# Reviewing a minibinder against the DhaS surface

The surface covered by this binder is mostly helical, with adjoining loops and the start of the target chain at its edges. It mixes aromatic and aliphatic side chains with polar and charged ones. The target is the dihydroxyacetone kinase transcriptional activator DhaS from Holdemania, possibly a single domain of it. All structures and binding effects here are model predictions, and experiments could show something different.

Target sequence: MADLTKKAIAEGLKELCHHKDFNKISVRDITEQCGLNRQTFYYHFQDKYELLDWIYYQEGFVYLASDVTFDNWHEHMEKLLEMMRENQIFYENTISASPQCFEDYLFQITCTLFEEAIQRLDSSLRLKEDDVKLYSRFYSYGMCGIIRDWVRSGMKENPKSLSLRIRKLANDSEKMASLRLQGQF

Starting binder, 68 residues: SKSENEIKAEKLLKDLEAGKLKDKFTKEQNEILKKALRNSLERIANGPDSASGRFGKLIVKFIVKFAQ

Predicted complex (target, then binder):
Amino acid sequence: MADLTKKAIAEGLKELCHHKDFNKISVRDITEQCGLNRQTFYYHFQDKYELLDWIYYQEGFVYLASDVTFDNWHEHMEKLLEMMRENQIFYENTISASPQCFEDYLFQITCTLFEEAIQRLDSSLRLKEDDVKLYSRFYSYGMCGIIRDWVRSGMKENPKSLSLRIRKLANDSEKMASLRLQGQF
Amino acid sequence: SKSENEIKAEKLLKDLEAGKLKDKFTKEQNEILKKALRNSLERIANGPDSASGRFGKLIVKFIVKFAQ
């Protein structure tokens, strides 16, 4: 029952995003759209950014959190990108106006996955801990940037094609690490 | 030693498996959450300080935060 109220609030925000930039949407606009009062909104969310965080989690990032591994993440990424494209106006509006909420979540997941991948290789490469962290951050920022650009350009490339191209980039990065190992021995 | 989030995650999984949260989550959400919790808790159990275990801890943290 409590999640029905949160869902109604979320649908109110989504409807408003068809007509108004997220930066200009107030809590009052949202409560008027969904027929609730401000006290009901603040019982569930501290502000519209916490609401946005909740929507991103419930509708997208849960796919990245399920049974994701280094070997299957591209399939999960494809599902996320498909969902975003099905809700294009909402994601274009909110990510363009406030990219931090989306990118922080995506960054944490991808950075930790890249750490796992590099640590798997690290037993062979003997990398410093600081270098593992640097490489993981490098690839995660790159992935977030690619997805952000895809959103801002109107989501034109289909999700399967984009996810496979990002996967190829990750595979090429692993190949580069293997070549470095050969040069160290 | 289990963290507070791991204890909450184990209880959440038990409740989801018992069907106690049908009013809170849709059928699809229930299945996704069960899979994510099982996978993440297994990663933690297999090596809490490994990169895989740290990923499990991150996912548990997110699920506990947003399942409230």

The binder starts out docked mainly through helices 2 and 3. Each mutant is made from, and compared with, the best design so far. Substitutions are always in the binder.

## p.Asp23Glu/p.Gln68Phe

This mutant ranks level with the starting design, which stays in place. Both positions lie in loops. Asp23 makes a backbone-to-backbone hydrogen bond with target Met1, and Gln68 grazes target Lys6, whereas neither replacement holds a steady contact. Packing elsewhere shifts, with both gains and losses.

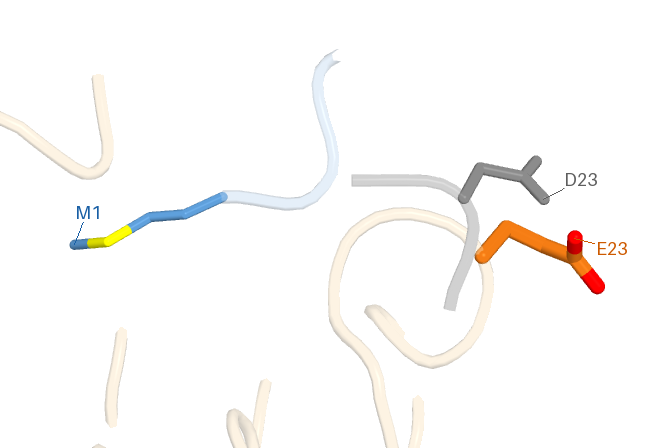
Close-up of p.Asp23Glu with target Met1, showing the old side chain in gray, the new one in orange and the target in blue. The close-ups each come from a single predicted structure, whose polar contacts are dashed; the description keeps to bonds found in a majority of the models.

## p.Gln29Glu/p.Ala67Ser

The pair ranks better and is carried forward. In helix 2, Gln29 only brushes target Gln58, while the negatively charged Glu29 forms a salt bridge with target Lys7. In helix 3, Ala67 has no steady contact, and Ser67 lightly touches target Tyr57. Binder Ala51 and Ser52 also gain packing against target Glu115 and Glu116, respectively. The salt bridge is a plausible contributor, but neither substitution is tested alone.

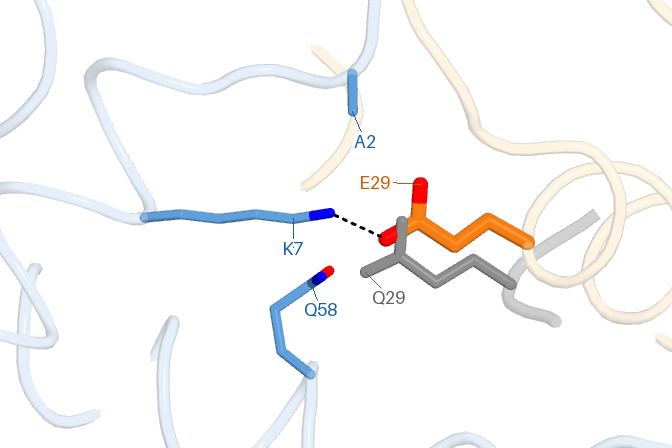
The p.Gln29Glu site with target Ala2, Lys7 and Gln58.

## p.Asn39Ser

Serine here leaves the ranking essentially unchanged and is not kept. Asn39, in helix 2, makes only a glancing contact with target Ser66, and the shorter serine makes no steady one. Binder Phe55 also loses its packing on target Val68, at no evident cost.

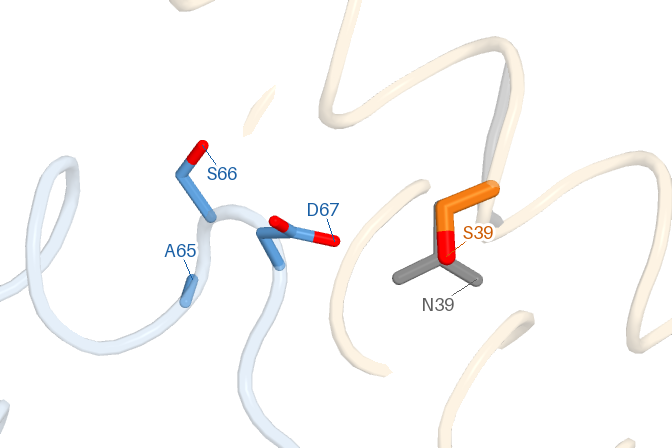
The p.Asn39Ser site beside target Ala65, Ser66 and Asp67.

## p.Phe62His

The histidine mutant ranks about the same, so phenylalanine stays. From helix 3, Phe62 packs against target Phe61, Tyr105 and Ile109. His62 keeps the aromatic partners but loses Ile109, and some contacts elsewhere lapse. A smaller, more polar ring apparently preserves enough of the packing.

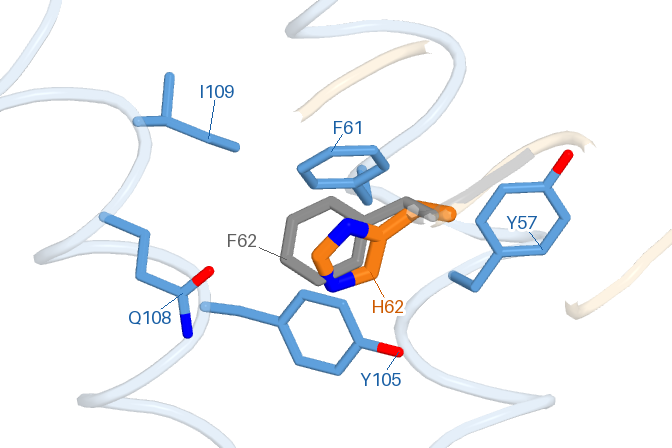
The p.Phe62His site among target Tyr57, Phe61, Tyr105, Gln108 and Ile109.

## p.Glu29Asp

Shortening this acid makes no real difference to the ranking, and Glu29 is retained. Asp29 keeps the salt bridge to target Lys7 and adds a hydrogen bond to target Gln58, but it also sits near the like charge of target Asp3. The gain and the repulsion may cancel.

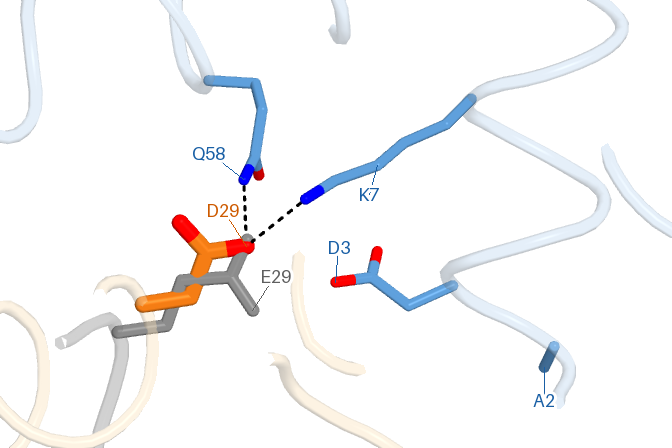
The p.Glu29Asp site with target Ala2, Asp3, Lys7 and Gln58.

## p.Arg43Glu

Reversing this charge ranks far worse. Arg43, in helix 2, forms a salt bridge with target Glu116. The mutant cannot be placed reliably on the target, so its contacts are unknown. A likely explanation is that glutamate both removes the attraction and brings one acid toward another.

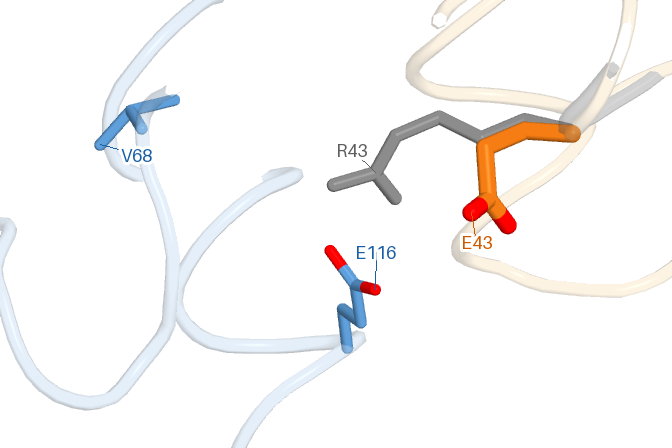
The p.Arg43Glu mutant overlaid on the earlier design's pose, with target Val68 and Glu116.

## p.Arg43Val

With valine, the design ranks worse. This short, neutral side chain cannot replace the salt bridge to target Glu116, and the docking is again uncertain. Since valine brings no repelling charge, losing arginine appears costly in itself, with glutamate adding a further penalty. Arg43 stays.

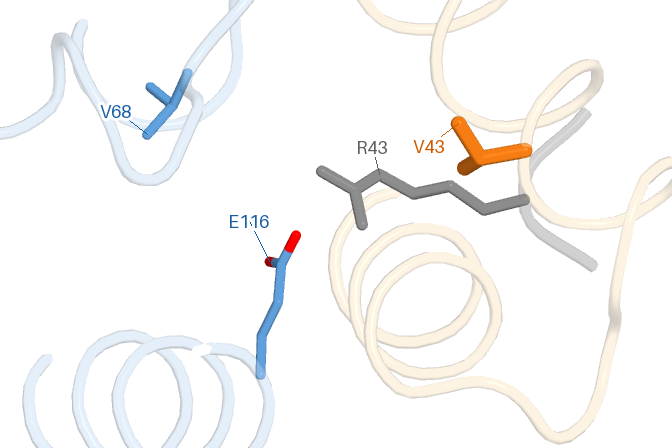
The p.Arg43Val site with target Val68 and Glu116.

## p.Arg43Glu/p.Phe66Trp

This double mutant ranks far worse and is dropped. In the best design so far, Arg43 pairs with target Glu116, while Phe66 in helix 3 packs on target Asp53, Trp54 and Tyr57. No dependable binding geometry emerges for the mutant. Because p.Arg43Glu alone causes a similar fall, the result says little about tryptophan.

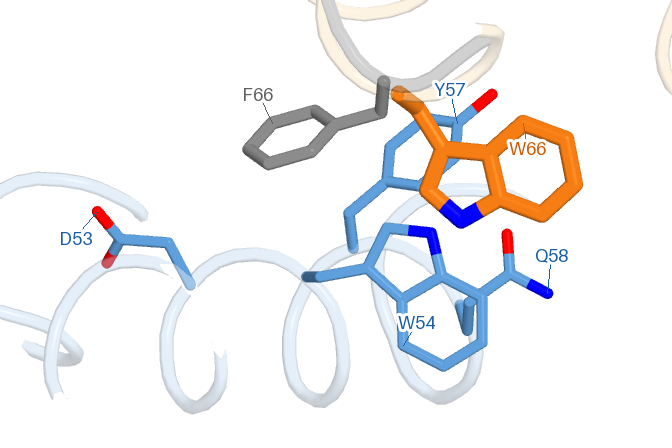
The p.Phe66Trp site, overlaid on the earlier design's pose, with target Asp53, Trp54, Tyr57 and Gln58.

## p.Glu29Trp

The ranking holds roughly steady with tryptophan, and glutamate remains. Trp29 gives up the salt bridge to target Lys7 and instead lies against target Tyr57, Gln58 and Phe61. Binder Ser52 and Phe55 lose some packing. Position 29 seems able to use either a charge pair or a broad nonpolar contact.

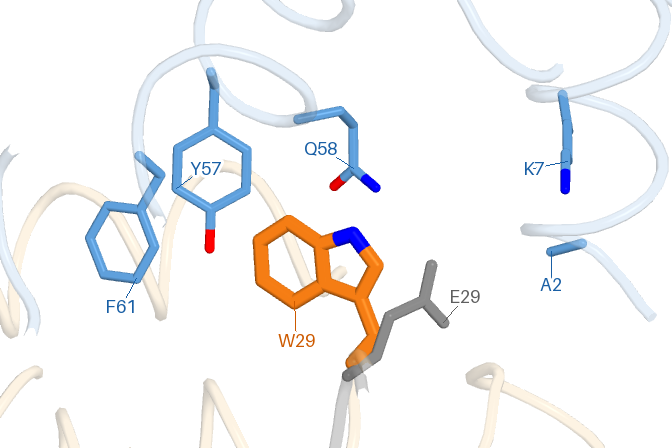
The p.Glu29Trp site with target Ala2, Lys7, Tyr57, Gln58 and Phe61.

## p.Phe66Trp

On its own, this substitution ranks far better and yields the new best design so far. Trp66 keeps the packing of Phe66 on target Asp53, Trp54 and Tyr57, extends it to target Phe45 and Glu50, and hydrogen-bonds to target Tyr105. The larger indole probably fills this partly aromatic, partly polar site more completely, and it offers an NH donor that phenylalanine lacks.

Elsewhere, binder Lys65 gains a salt bridge with target Asp53 and binder Glu28 packs on target Tyr63, while a backbone hydrogen bond between binder Gln68 and target Lys6 is lost. The earlier double mutant evidently masks a useful substitution.

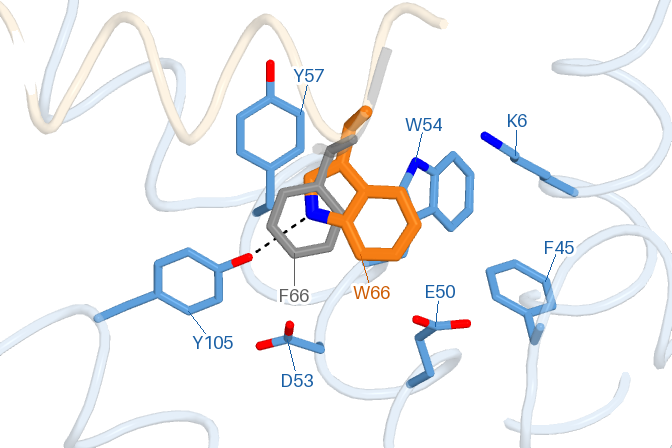
The p.Phe66Trp site with target Lys6, Phe45, Glu50, Asp53, Trp54, Tyr57 and Tyr105.

## p.Lys24Gln/p.Ala36Val

Together these rank worse, and neither is adopted. Loop residue Lys24 packs on target Asp3, which Gln24 hardly reaches. In helix 2, Ala36 packs on target Ser66 and shares a backbone-to-backbone hydrogen bond with it, whereas Val36 keeps only the packing. Binder Glu28, Ile32 and Lys35 lose contacts too. The branched valine may push the helix away, although removing a positive charge beside Asp3 could also be responsible.

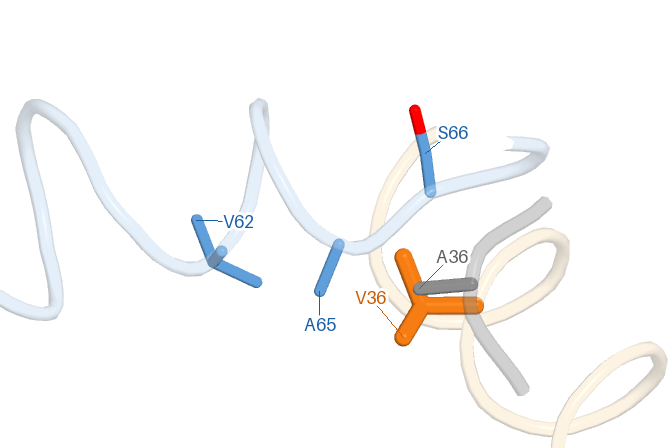
The p.Ala36Val site with target Val62, Ala65 and Ser66.

## p.Lys22Asp

This charge reversal ranks no differently to speak of and is left out. Neither lysine nor aspartate at this loop position makes a steady target contact, which probably explains the tolerance.

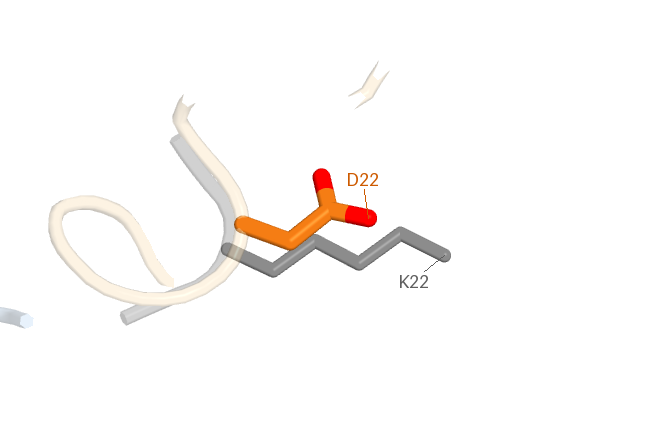
The p.Lys22Asp site, with no target residue near enough to be drawn.

## p.Ala51Glu/p.Phe55Tyr

The combination ranks far worse and is discarded. Both positions are in helix 3. Ala51 packs on target Glu115 and Glu116 and makes a backbone hydrogen bond with target Gln119. Glu51 packs against these residues but loses the bond and puts a negative charge near Glu115.

Phe55 packs on target Val68, Ile109, Thr112 and Leu113, while Tyr55 retains only Thr112 and Leu113. Charge repulsion and a hydroxyl in a largely nonpolar patch are both plausible causes, and this mutant cannot separate them.

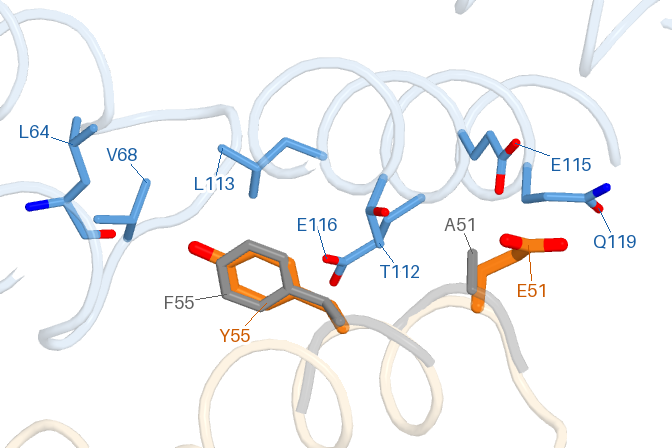
The p.Phe55Tyr and p.Ala51Glu sites with target Leu64, Val68, Thr112, Leu113, Glu115, Glu116 and Gln119.

## p.Glu29Lys/p.Ala51Leu

This mutant ranks far worse than the best design so far. Glu29 here pairs with target Lys7 and hydrogen-bonds to target Gln58. Lys29 loses the salt bridge, keeps the hydrogen bond and packs on target Val62. Leu51 packs on target Glu115, Glu116 and Gln119 but lacks alanine's backbone bond to Gln119. Binder Asn39 gains a hydrogen bond to the backbone of target Ser66, which does not rescue the pair.

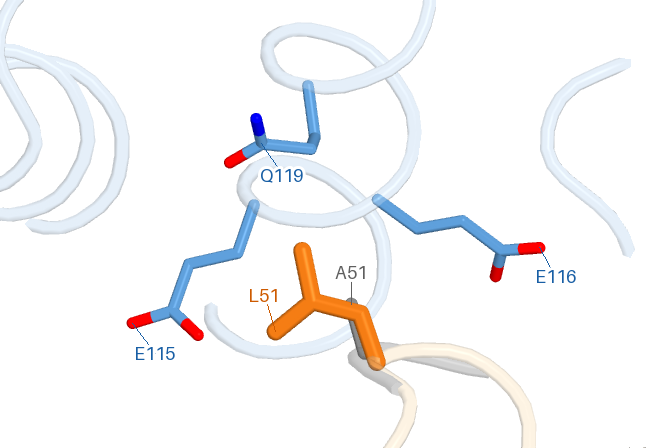
The p.Ala51Leu site in the double mutant, with target Glu115, Glu116 and Gln119.

## p.Ala51Leu

Leucine alone also ranks far worse, so Ala51 stays. Again, packing on target Gln119 replaces the backbone hydrogen bond. This substitution is enough to account for the preceding fall, leaving the effect of Lys29 unresolved. Every mutant with a larger residue at 51 fares badly, whether that residue is charged or not, which suggests that the helix needs a close approach here.

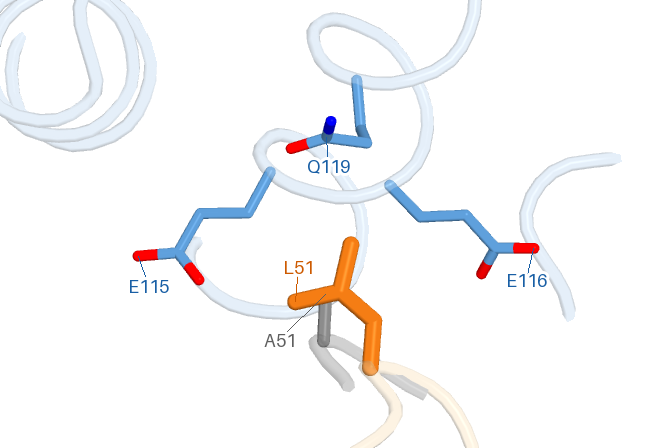
The p.Ala51Leu site in the single mutant, with target Glu115, Glu116 and Gln119.

## p.Leu33His

Histidine ranks better and is carried forward. Leu33, in helix 2, only skims target Tyr57 and Val62. His33 hydrogen-bonds to Tyr57 and packs on Val62, and binder Asn39 gains a hydrogen bond to the backbone of target Ser66. The imidazole probably suits this spot because it combines a flat packing surface with nitrogens that can partner a tyrosine hydroxyl.

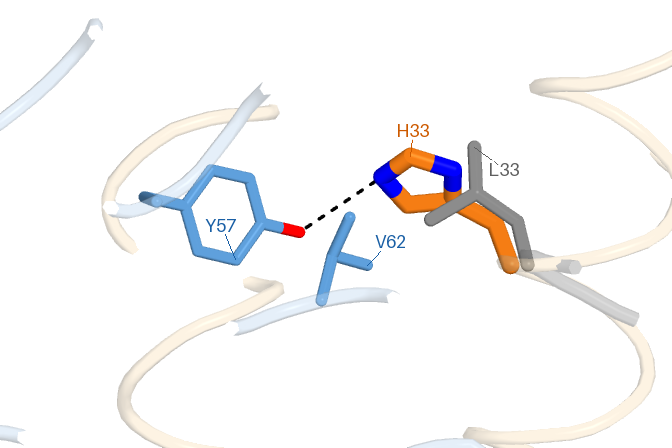
The p.Leu33His site with target Tyr57 and Val62.

## p.Ile63Leu

The leucine mutant ranks worse, so isoleucine is retained. In helix 3, Ile63 makes marginal contact with target Tyr57, and Leu63 packs on it more fully. Binder Asn39, however, loses its hydrogen bond to the backbone of target Ser66. The altered branching might shift the helices, but the contacts do not clearly explain the decline.

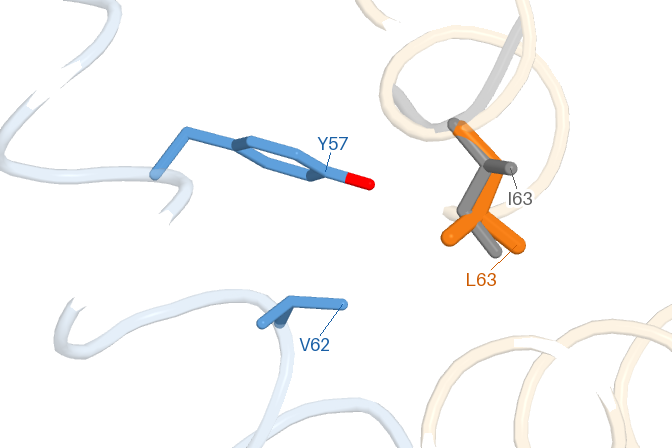
The p.Ile63Leu site with target Tyr57 and Val62.

## The resulting design

The best design overall carries p.Gln29Glu/p.Leu33His/p.Phe66Trp/p.Ala67Ser. It ranks far better than the start, and its interface is predicted with confidence.

Final binder: SKSENEIKAEKLLKDLEAGKLKDKFTKEENEIHKKALRNSLERIANGPDSASGRFGKLIVKFIVKWSQ

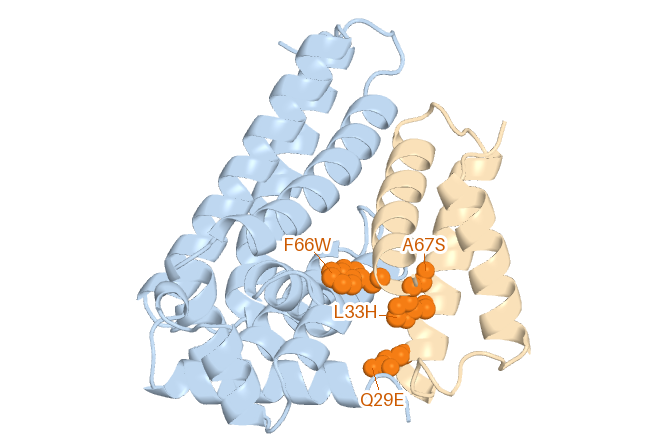
The whole final complex, with the target in pale blue, the binder in pale orange and side chains that differ from the start as orange spheres.

## What this target wants from a binder

The predictions favor a hydrophobic face on helix 3 with well-matched polar contacts around it. The clearest preferences are tryptophan at binder position 66, packing by target Trp54 and Tyr57 and bonding to Tyr105, and arginine at 43, paired with target Glu116. Alanine suits 51, against target Glu115 and Glu116, and histidine suits 33, beside target Tyr57.

Binder Phe55, Leu58, Ile59 and Phe62 supply the central packing, much of it around target Ile109, with binder Ile32 on target Val62 and Tyr63. Binder Lys35, Arg54 and Lys65 pair with target Asp67, Glu115 and Asp53, respectively, although these charges are not varied. Position 29 accepts either acid or tryptophan, 62 tolerates histidine, and 22 tolerates a reversed charge.

The predictions argue against replacing Arg43, especially with an acid, against bulk at 51, and against leucine at 63. Val36, Gln24 and Tyr55 warrant caution, though each appears only alongside another substitution.